# A nanobody interface on a Micrococcus DUF4192 family protein

Target, a DUF4192 family protein from Micrococcus: MEALTSLDVPVLPARGPEDLLAYVGHALGRLPEDSLVLLTLRDGRLRAVVRVDLPPEEVDVGAWACAVAEVCRRDAAADATLCLALPGGARAPLTRPGWAETLDDALASAGRPLAAAWTCAQGRARPWWGSGVAEEGPLDPRAAPLSLHLMTRGSVWDRAAVPDPVPRRGPAAARPDDARWRAPEQDTPR

Starting nanobody (VHH): EVQLVESGGGVVQPGRSLRLSCAASGFTIKTGFMHWVRQAPGKGLEWIGNINLLGWLFYNPSLKSLVTISRDDSTNTLYLQMNSLRAEDTAIYYCARSLGAGPSDERLKSFDSWGKGTLVTVSS

Modelled complex:
């Protein structure tokens, strides 16, 4: 079971799956492949990132979904979740997984209701249910507004290539706020 | 305790627009997943769309260009705006609440709260 990971900076509200992918890339240091990624929320703001493997075909989906939901509950402050399915491969389909409803039910029962979910593949994102914004051209999470904002505050994508990552020292005092966003952005209406 | 009451239905001519309302009581509407669903005569339930906990909107792709969902948190009311109505839009329209994000035909019946519906008849 993957541990929770979060950025130690104020985060602008996400506007859609491109921003979510950016948040994931910065939080984990890379965008994972063949993964399910969940993001916990509090009051509409992103918190922890959870990466798990996509379930294998033979798995008891109910038990798997409950286990995923339990990991999300470790963020005691979270009131909702978002989900990105990241199948690997250049031709991975943009389809809703067959277990999507089972996971949706498990997260709701755990008090971490899934607010929205997408499959992200082929440079695009498609919501599991309904039609939101259709993808036009490829997504570029590294150039997303949230990614650019985080990089101007010192956050690094591809941290696995960095020789001395912060977590080896101890969590709180090891990386001061050089990546921290300092002020509310401009007066942006919703 | 939870109640959902739809209103605004009636007879309307083809090509016209209509706005339906759903007054919610017993809970704060922004804390739920709120849906519009319809049932045409002799047909099954058809999911129209929802507004989620973040205020994000998702629609049935076949209806996306014809409808708009909105929510007014100050009046605890959900709205459905329908445009360019056609005879096939004749149906009972329900608002509903769910605990999770995803609709499916099987799951529509399991939404935890439903209104009684409001009839829309599109007729000359």
């Amino acid at each position: 079971m993957e541990a929770l990971t979060s950025l130690d900076v104020p985060v602008l509200p996400a506007r859609g799956p491109e921003d979510l992918l950016a948040y994931v890339g910065h939080a984990l240091g890379r965008l994972p492949e063949d993964s399910l990624v969940l993001l916990t929320l509090r009051d509409g703001r992103l918190r922890a990132v959870v990466r798990v493997d996509l379930p294998p075909e033979e798995v008891d989906v109910g038990a798997w979904a409950c286990a995923v939901a339990e990991v999300c509950r470790r963020d005691a402050a979270a009131d909702a979740t978002l989900c990105l399915a990241l199948p690997g491969g250049a031709r991975a389909p943009l389809t809703r997984p067959g277990w999507a409803e089972t996971l949706d039910d498990a997260l709701a029962s755990a008090g971490r209701p899934l607010a929205a979910a997408w499959t992200c593949a082929q440079g695009r994102a498609r919501p599991w249910w309904g039609s939101g914004v259709a993808e036009e051209g490829p997504l570029d999470p590294r150039a997303a507004p949230l990614s650019l904002h985080l990089m101007t505050r010192g956050s690094v994508w591809d941290r696995a290539a960095v020789p001395d990552p912060v977590p080896r020292r101890g969590p709180a005092a090891a990386r001061p706020d050089d990546a921290r966003w300092r002020a509310p952005e401009q007066d942006t209406p919703r | 305790e939870v109640q959902l009451v739809e209103s605004g239905g009636g007879v309307v001519q083809p090509g016209r627009s209509l706005r339906l309302s759903c007054a919610a009581s017993g809970f704060t509407i922004k804390t739920g997943f709120m849906h519009w669903v319809r049932q045409a005569p002799g047909k099954g339930l058809e999911w129209i769309g929802n507004i989620n906990l973040l205020g994000w909107l998702f629609y049935n792709p076949s209806l996306k260009s014809l409808v708009t969902i909105s929510r007014d948190d100050s009046t605890n009311t959900l709205y459905l705006q329908m445009n360019s109505l056609r005879a096939e839009d004749t149906a009972i329209y329900y608002c509903a609440r769910s605990l999770g994000a995803g609709p499916s035909d099987e799951r529509l019946k399991s939404f935890d709260s439903w209104g009684k519906g409001t009839l829309v008849t599109v007729s000359s």

The site on the target combines a hydrophobic patch (L41, L82, P113 to A116, W118), an acidic helix (E101, D104, D105) and a loop running from W129 to G132. The nanobody's CDR2 and F33 of CDR1 cover the patch, CDR3 meets the helix and W129, and framework residues help CDR2 hold the loop. Numbering is sequential along each chain and follows no antibody scheme.

All structures and statements about binding here come from computed predictions, not measurements. Each variant is built on, and compared with, the best design so far, called the parent sequence.

## CDR2 beside the target's S131 loop

The first variant replaces L with R at binder position 57. Its complex with the target is predicted to be tighter than that of the parent sequence. Both side chains only graze target S131 and G132, so the contacts do not explain the gain. Arginine may simply suit a peripheral position on an acidic target better than leucine. R57 is carried forward.

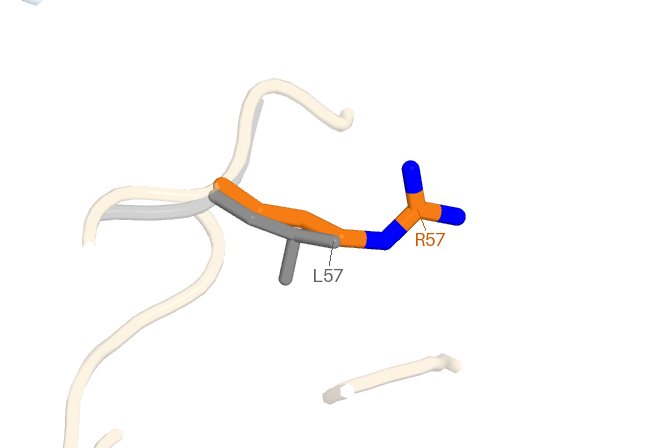
L to R at position 57, with the old side chain gray and the new one orange; target residues, blue in close-ups, are too distant to appear here. In every panel, a dashed line is a polar contact in that particular model; the text goes by what most predictions agree on, which may be fewer bonds.

## CDR3, the acidic helix and target W129

If A is replaced by N at position 101 in CDR3, binding is likely to be poorer. Alanine rests on target W129 and hydrogen-bonds to D104 through its backbone. Asparagine keeps both contacts and adds hydrogen bonds to target D104 and the L114 backbone. However, binder G102 loses its bond to D104 and binder F33 leaves L114, suggesting that the additions come at the neighbours' expense.

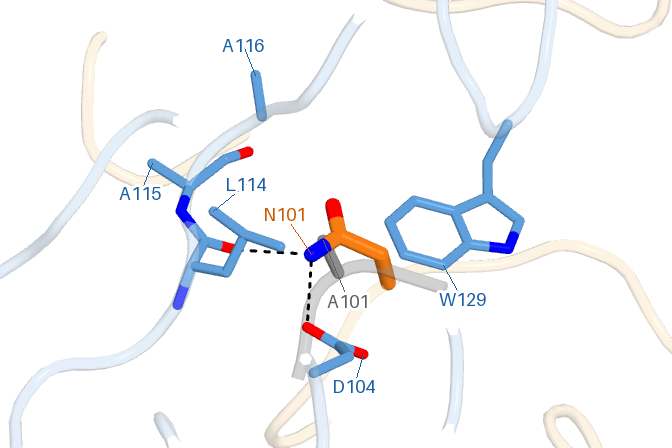
A to N at position 101, with target D104, L114 and W129.

In silico, G to R at position 100 should leave affinity about where it is. Glycine hardly reaches target D104, whereas arginine lies along D104, D105 and A108 and forms a salt bridge with D105. The charge suits this helix, but binder K64 loses its hydrogen bond to the target G132 backbone, which may offset the benefit. The parent sequence stays unchanged.

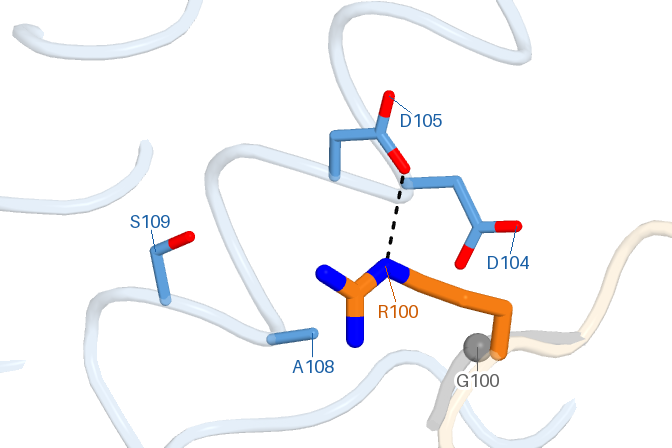
G to R at position 100, with target D104, D105, A108 and S109.

With L to F at position 99 in place, the target is predicted to be engaged far worse than by the parent sequence. Either residue only brushes target A108 and P113. A hydrogen bond from binder K64 to target S131 disappears, but the contacts give no clear account of so large a drop.

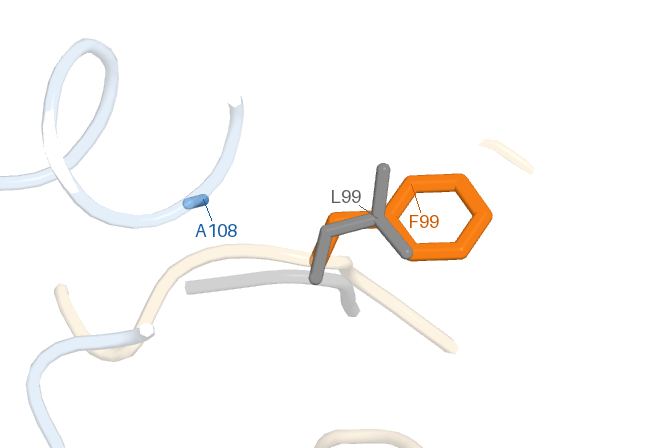
L to F at position 99, beside target A108.

The variant combining A to H at position 101 and P to W at position 103 is predicted to bind far less tightly than the parent sequence. Both original residues sit against target W129, and the variant cannot be placed on the target with confidence. Two larger rings may overcrowd this spot, though neither can be blamed individually.

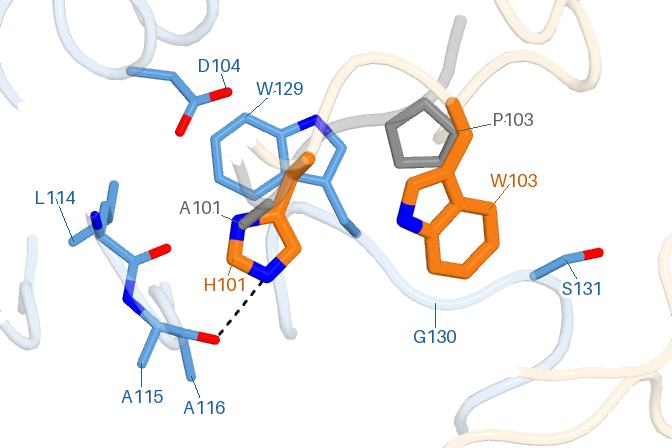
A to H at position 101 and P to W at position 103, with target D104, L114 to A116 and W129 to S131.

If P is replaced by V at position 103, binding is likely to be better. Valine keeps proline's contact with target W129, while binder S104 gains a hydrogen bond to target E101 and binder R107 gains one to that residue's backbone. Removing the proline ring plausibly lets CDR3 settle against the helix while retaining a compact hydrophobic group. V103 joins R57 in the parent sequence.

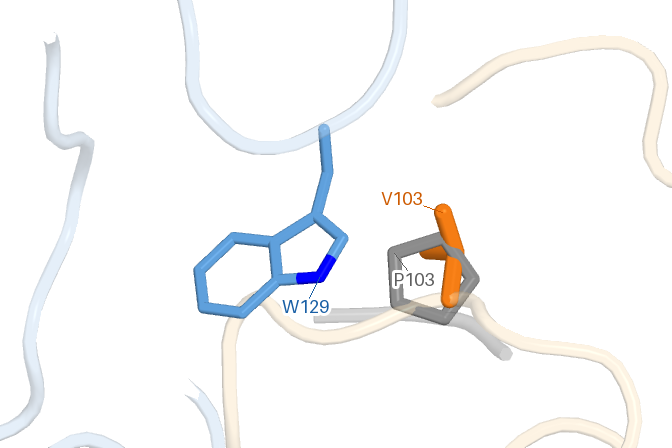
P to V at position 103, beside target W129.

## CDR2 on the hydrophobic patch

In silico, L to F at position 53 should make little difference to affinity. Leucine touches target P113, and the larger ring extends that contact to A80 and A115. Meanwhile, binder F33 loses target L114 and binder L54 loses target L82, so the packing seems to be redistributed without a net gain. The parent sequence is unchanged.

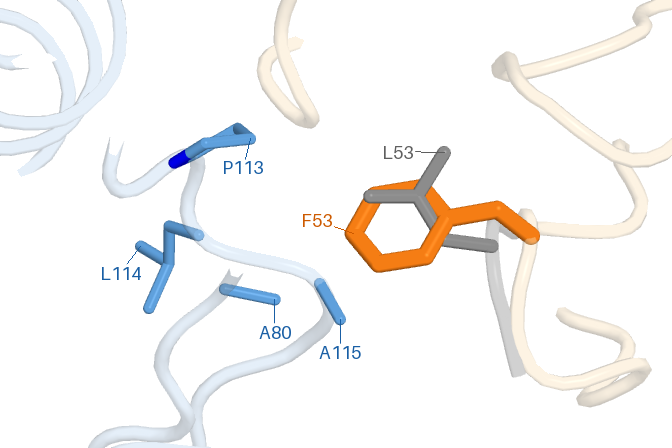
L to F at position 53, with target A80 and P113 to A115.

With W to T at position 56 and G to L at position 102, modelled engagement is far worse than for the parent sequence. W56 spreads across target R15, L82, A116 and W118, while the backbone of G102 in CDR3 bonds to target D104. No reliable binding arrangement emerges for the variant. Threonine probably covers too little of the patch, and leucine may distort CDR3, but their effects cannot be separated.

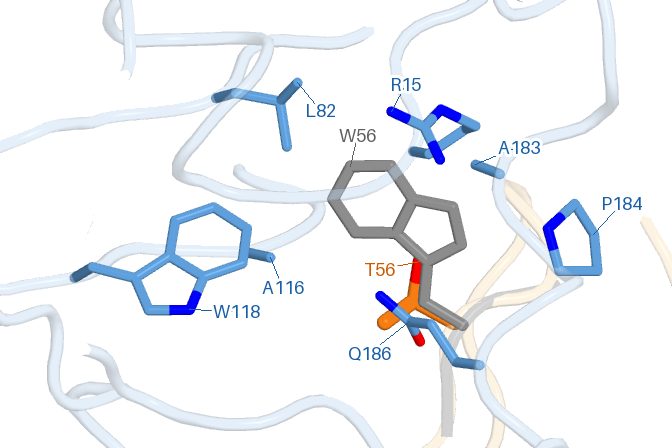
W to T at position 56, with the variant laid onto the earlier design's pose near target R15, L82, A116 and W118.

## Around target D104, L114 and A115

The complex with A to D at binder position 101 is predicted to be far weaker than that of the parent sequence. Its geometry is too uncertain to assign new contacts. Alanine sits by target D104 and W129, so a likely cause is that aspartate brings a negative charge next to another carboxylate and an aromatic surface.

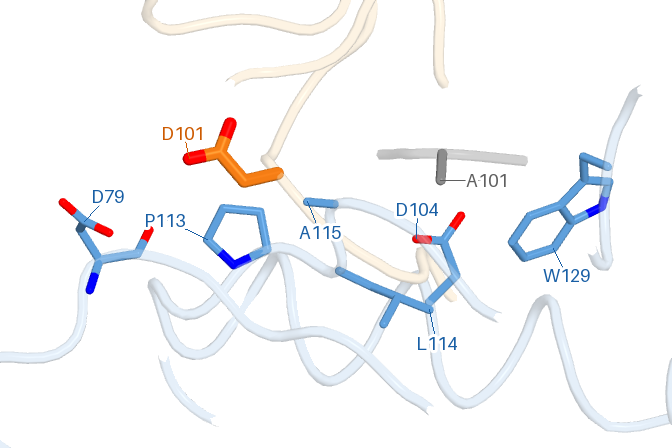
A to D at position 101, with the variant laid onto the earlier design's pose near target D79, D104, L114 and W129.

If F is replaced by R at position 33 in CDR1, binding is likely to be much poorer. Phenylalanine lies against target L114 and A115, whereas the arginine variant has no dependable placement. Although the acidic helix is nearby, this particular surface is nonpolar, and burying a charge against it is probably costly.

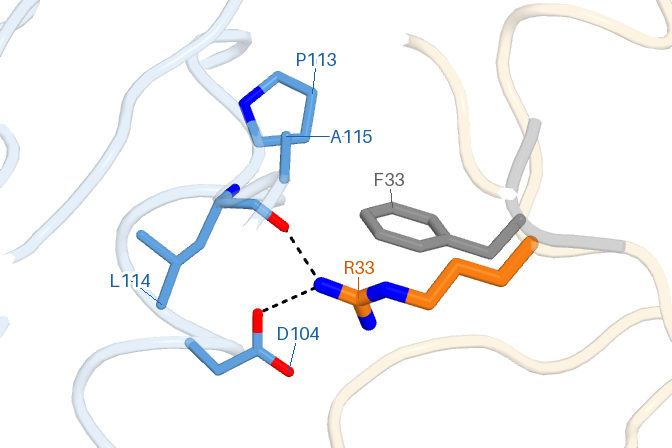
F to R at position 33, with target D104 and P113 to A115.

In silico, A to M at position 101 should lower affinity. Methionine reaches target L114, A115 and A116 as well as W129, but gives up alanine's backbone hydrogen bond to D104. Binder R107 also loses its bond to the target E101 backbone, and binder L54 leaves target L82. As with asparagine, a larger side chain seems to gain contacts by disturbing the fit of CDR3 to the helix.

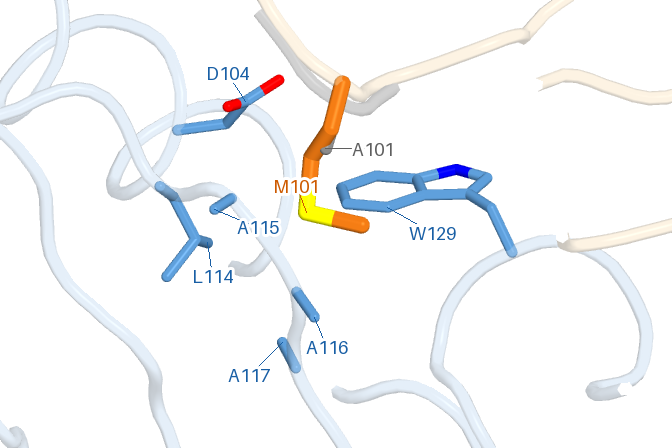
A to M at position 101, with target D104, L114 to A117 and W129.

With R to L at position 57 and A to M at position 101 together, the target is expected to be engaged far worse than by the parent sequence. R57 only skims target S131 to V133, while the restored leucine contacts target Q186. Methionine here keeps the backbone bond to target D104 but rests on A116 instead of W129. The drop exceeds that for methionine alone, which again points to a benefit from R57.

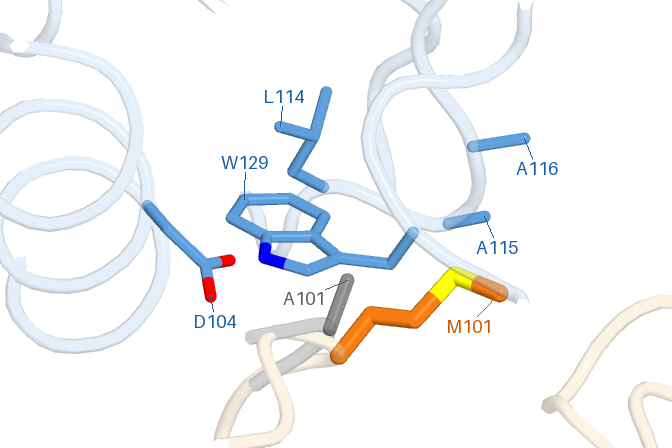
A to M at position 101 in the double variant, with target D104, L114 to A116 and W129.

## CDR2 and CDR3 across the site

The variant with L to I at position 54 and R to L at position 57 is predicted to bind far less tightly than the parent sequence. Isoleucine keeps leucine's contacts with target L41, L82 and A115 and adds G44, while position 57 goes from glancing contact to no consistent partner. The nanobody shifts: its W56 trades target A116 for L20, its P61 takes over from F58 against target G132, and its Y59 loses the backbone hydrogen bond to target S131. Losing R57 probably contributes, and the effect of isoleucine alone is unknown.

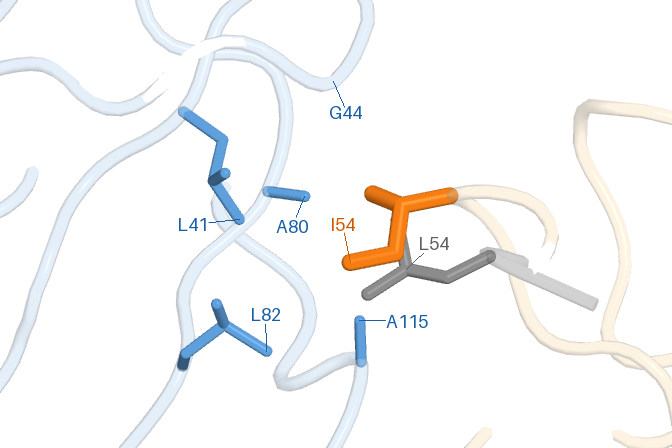
L to I at position 54, with target L41, G44, A80, L82 and A115.

If G is replaced by Y at position 102, binding is likely to be far poorer. Glycine bonds to target D104 through its backbone, and no trustworthy complex emerges with tyrosine. The loop may need glycine's small size or its unusual backbone freedom, a reading also consistent with the earlier variant carrying leucine here.

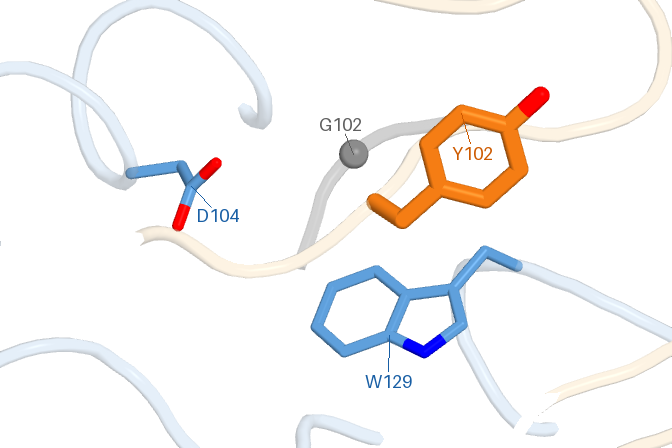
G to Y at position 102, with target D104 and W129.

In silico, L to F at position 53 together with G to R at position 100 should raise affinity. F53 rests on target A80 and A115 in place of leucine's contact with P113. Where glycine scarcely met the helix, R100 lies against target D104 and A108 and forms a salt bridge with D105. Binder F33 and L54 again lose target L114 and L82, respectively, but binder K64 keeps the hydrogen bond it lost in the earlier R100 variant. Each replacement was about neutral singly, although R100 was tried before V103 was present, so neither can take sole credit. Both are carried forward.

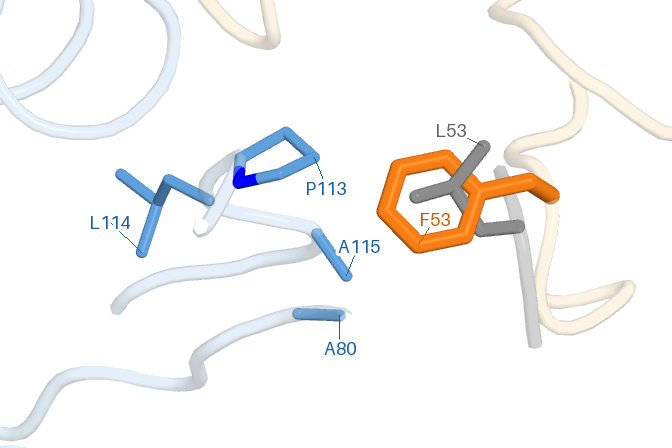
L to F at position 53 in the double variant, with target A80 and P113 to A115.

## The whole interface

The best design overall: EVQLVESGGGVVQPGRSLRLSCAASGFTIKTGFMHWVRQAPGKGLEWIGNINFLGWRFYNPSLKSLVTISRDDSTNTLYLQMNSLRAEDTAIYYCARSLRAGVSDERLKSFDSWGKGTLVTVSS

It carries L to F at position 53, L to R at position 57, G to R at position 100 and P to V at position 103. Its interface is modelled with confidence, and its predicted binding is far better than that of the starting nanobody.

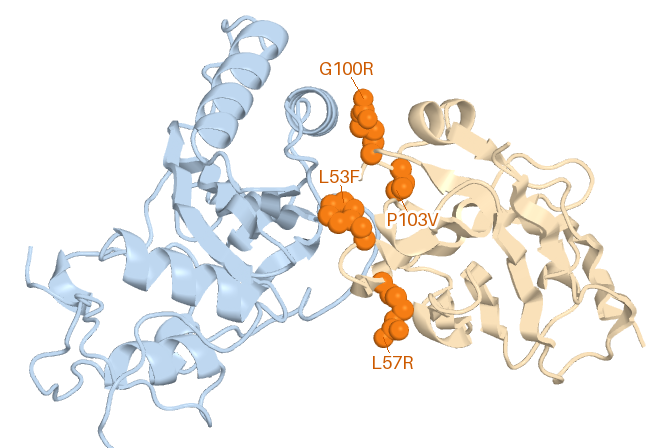
The whole final complex, with the target pale blue, the binder pale orange and the side chains that differ from the start as orange spheres.

On the target's hydrophobic patch, the predictions favor aromatic and aliphatic cover from binder F33, F53, L54, W56 and F58, with N52 bonding to the target A115 backbone. Binder W47, Y59, P61 and K64 hold the target's G130 to G132 stretch. Nearby, arginine is preferred to leucine at position 57, despite making little direct contact.

At the acidic helix, they favor small residues at binder positions 101 and 102, where alanine and glycine present their backbones to target D104. Valine at position 103 suits target W129, binder S104 bonds to target E101, and binder R100 and R107 supply positive charge for the helix, with the gain from R100 seen only alongside F53 and V103.

The predictions argue against larger or acidic side chains at position 101, bulk at 102, phenylalanine at 99 and arginine at 33. Added contacts are a poor guide on their own, especially when they displace the backbone hydrogen bonds to target D104 or S131.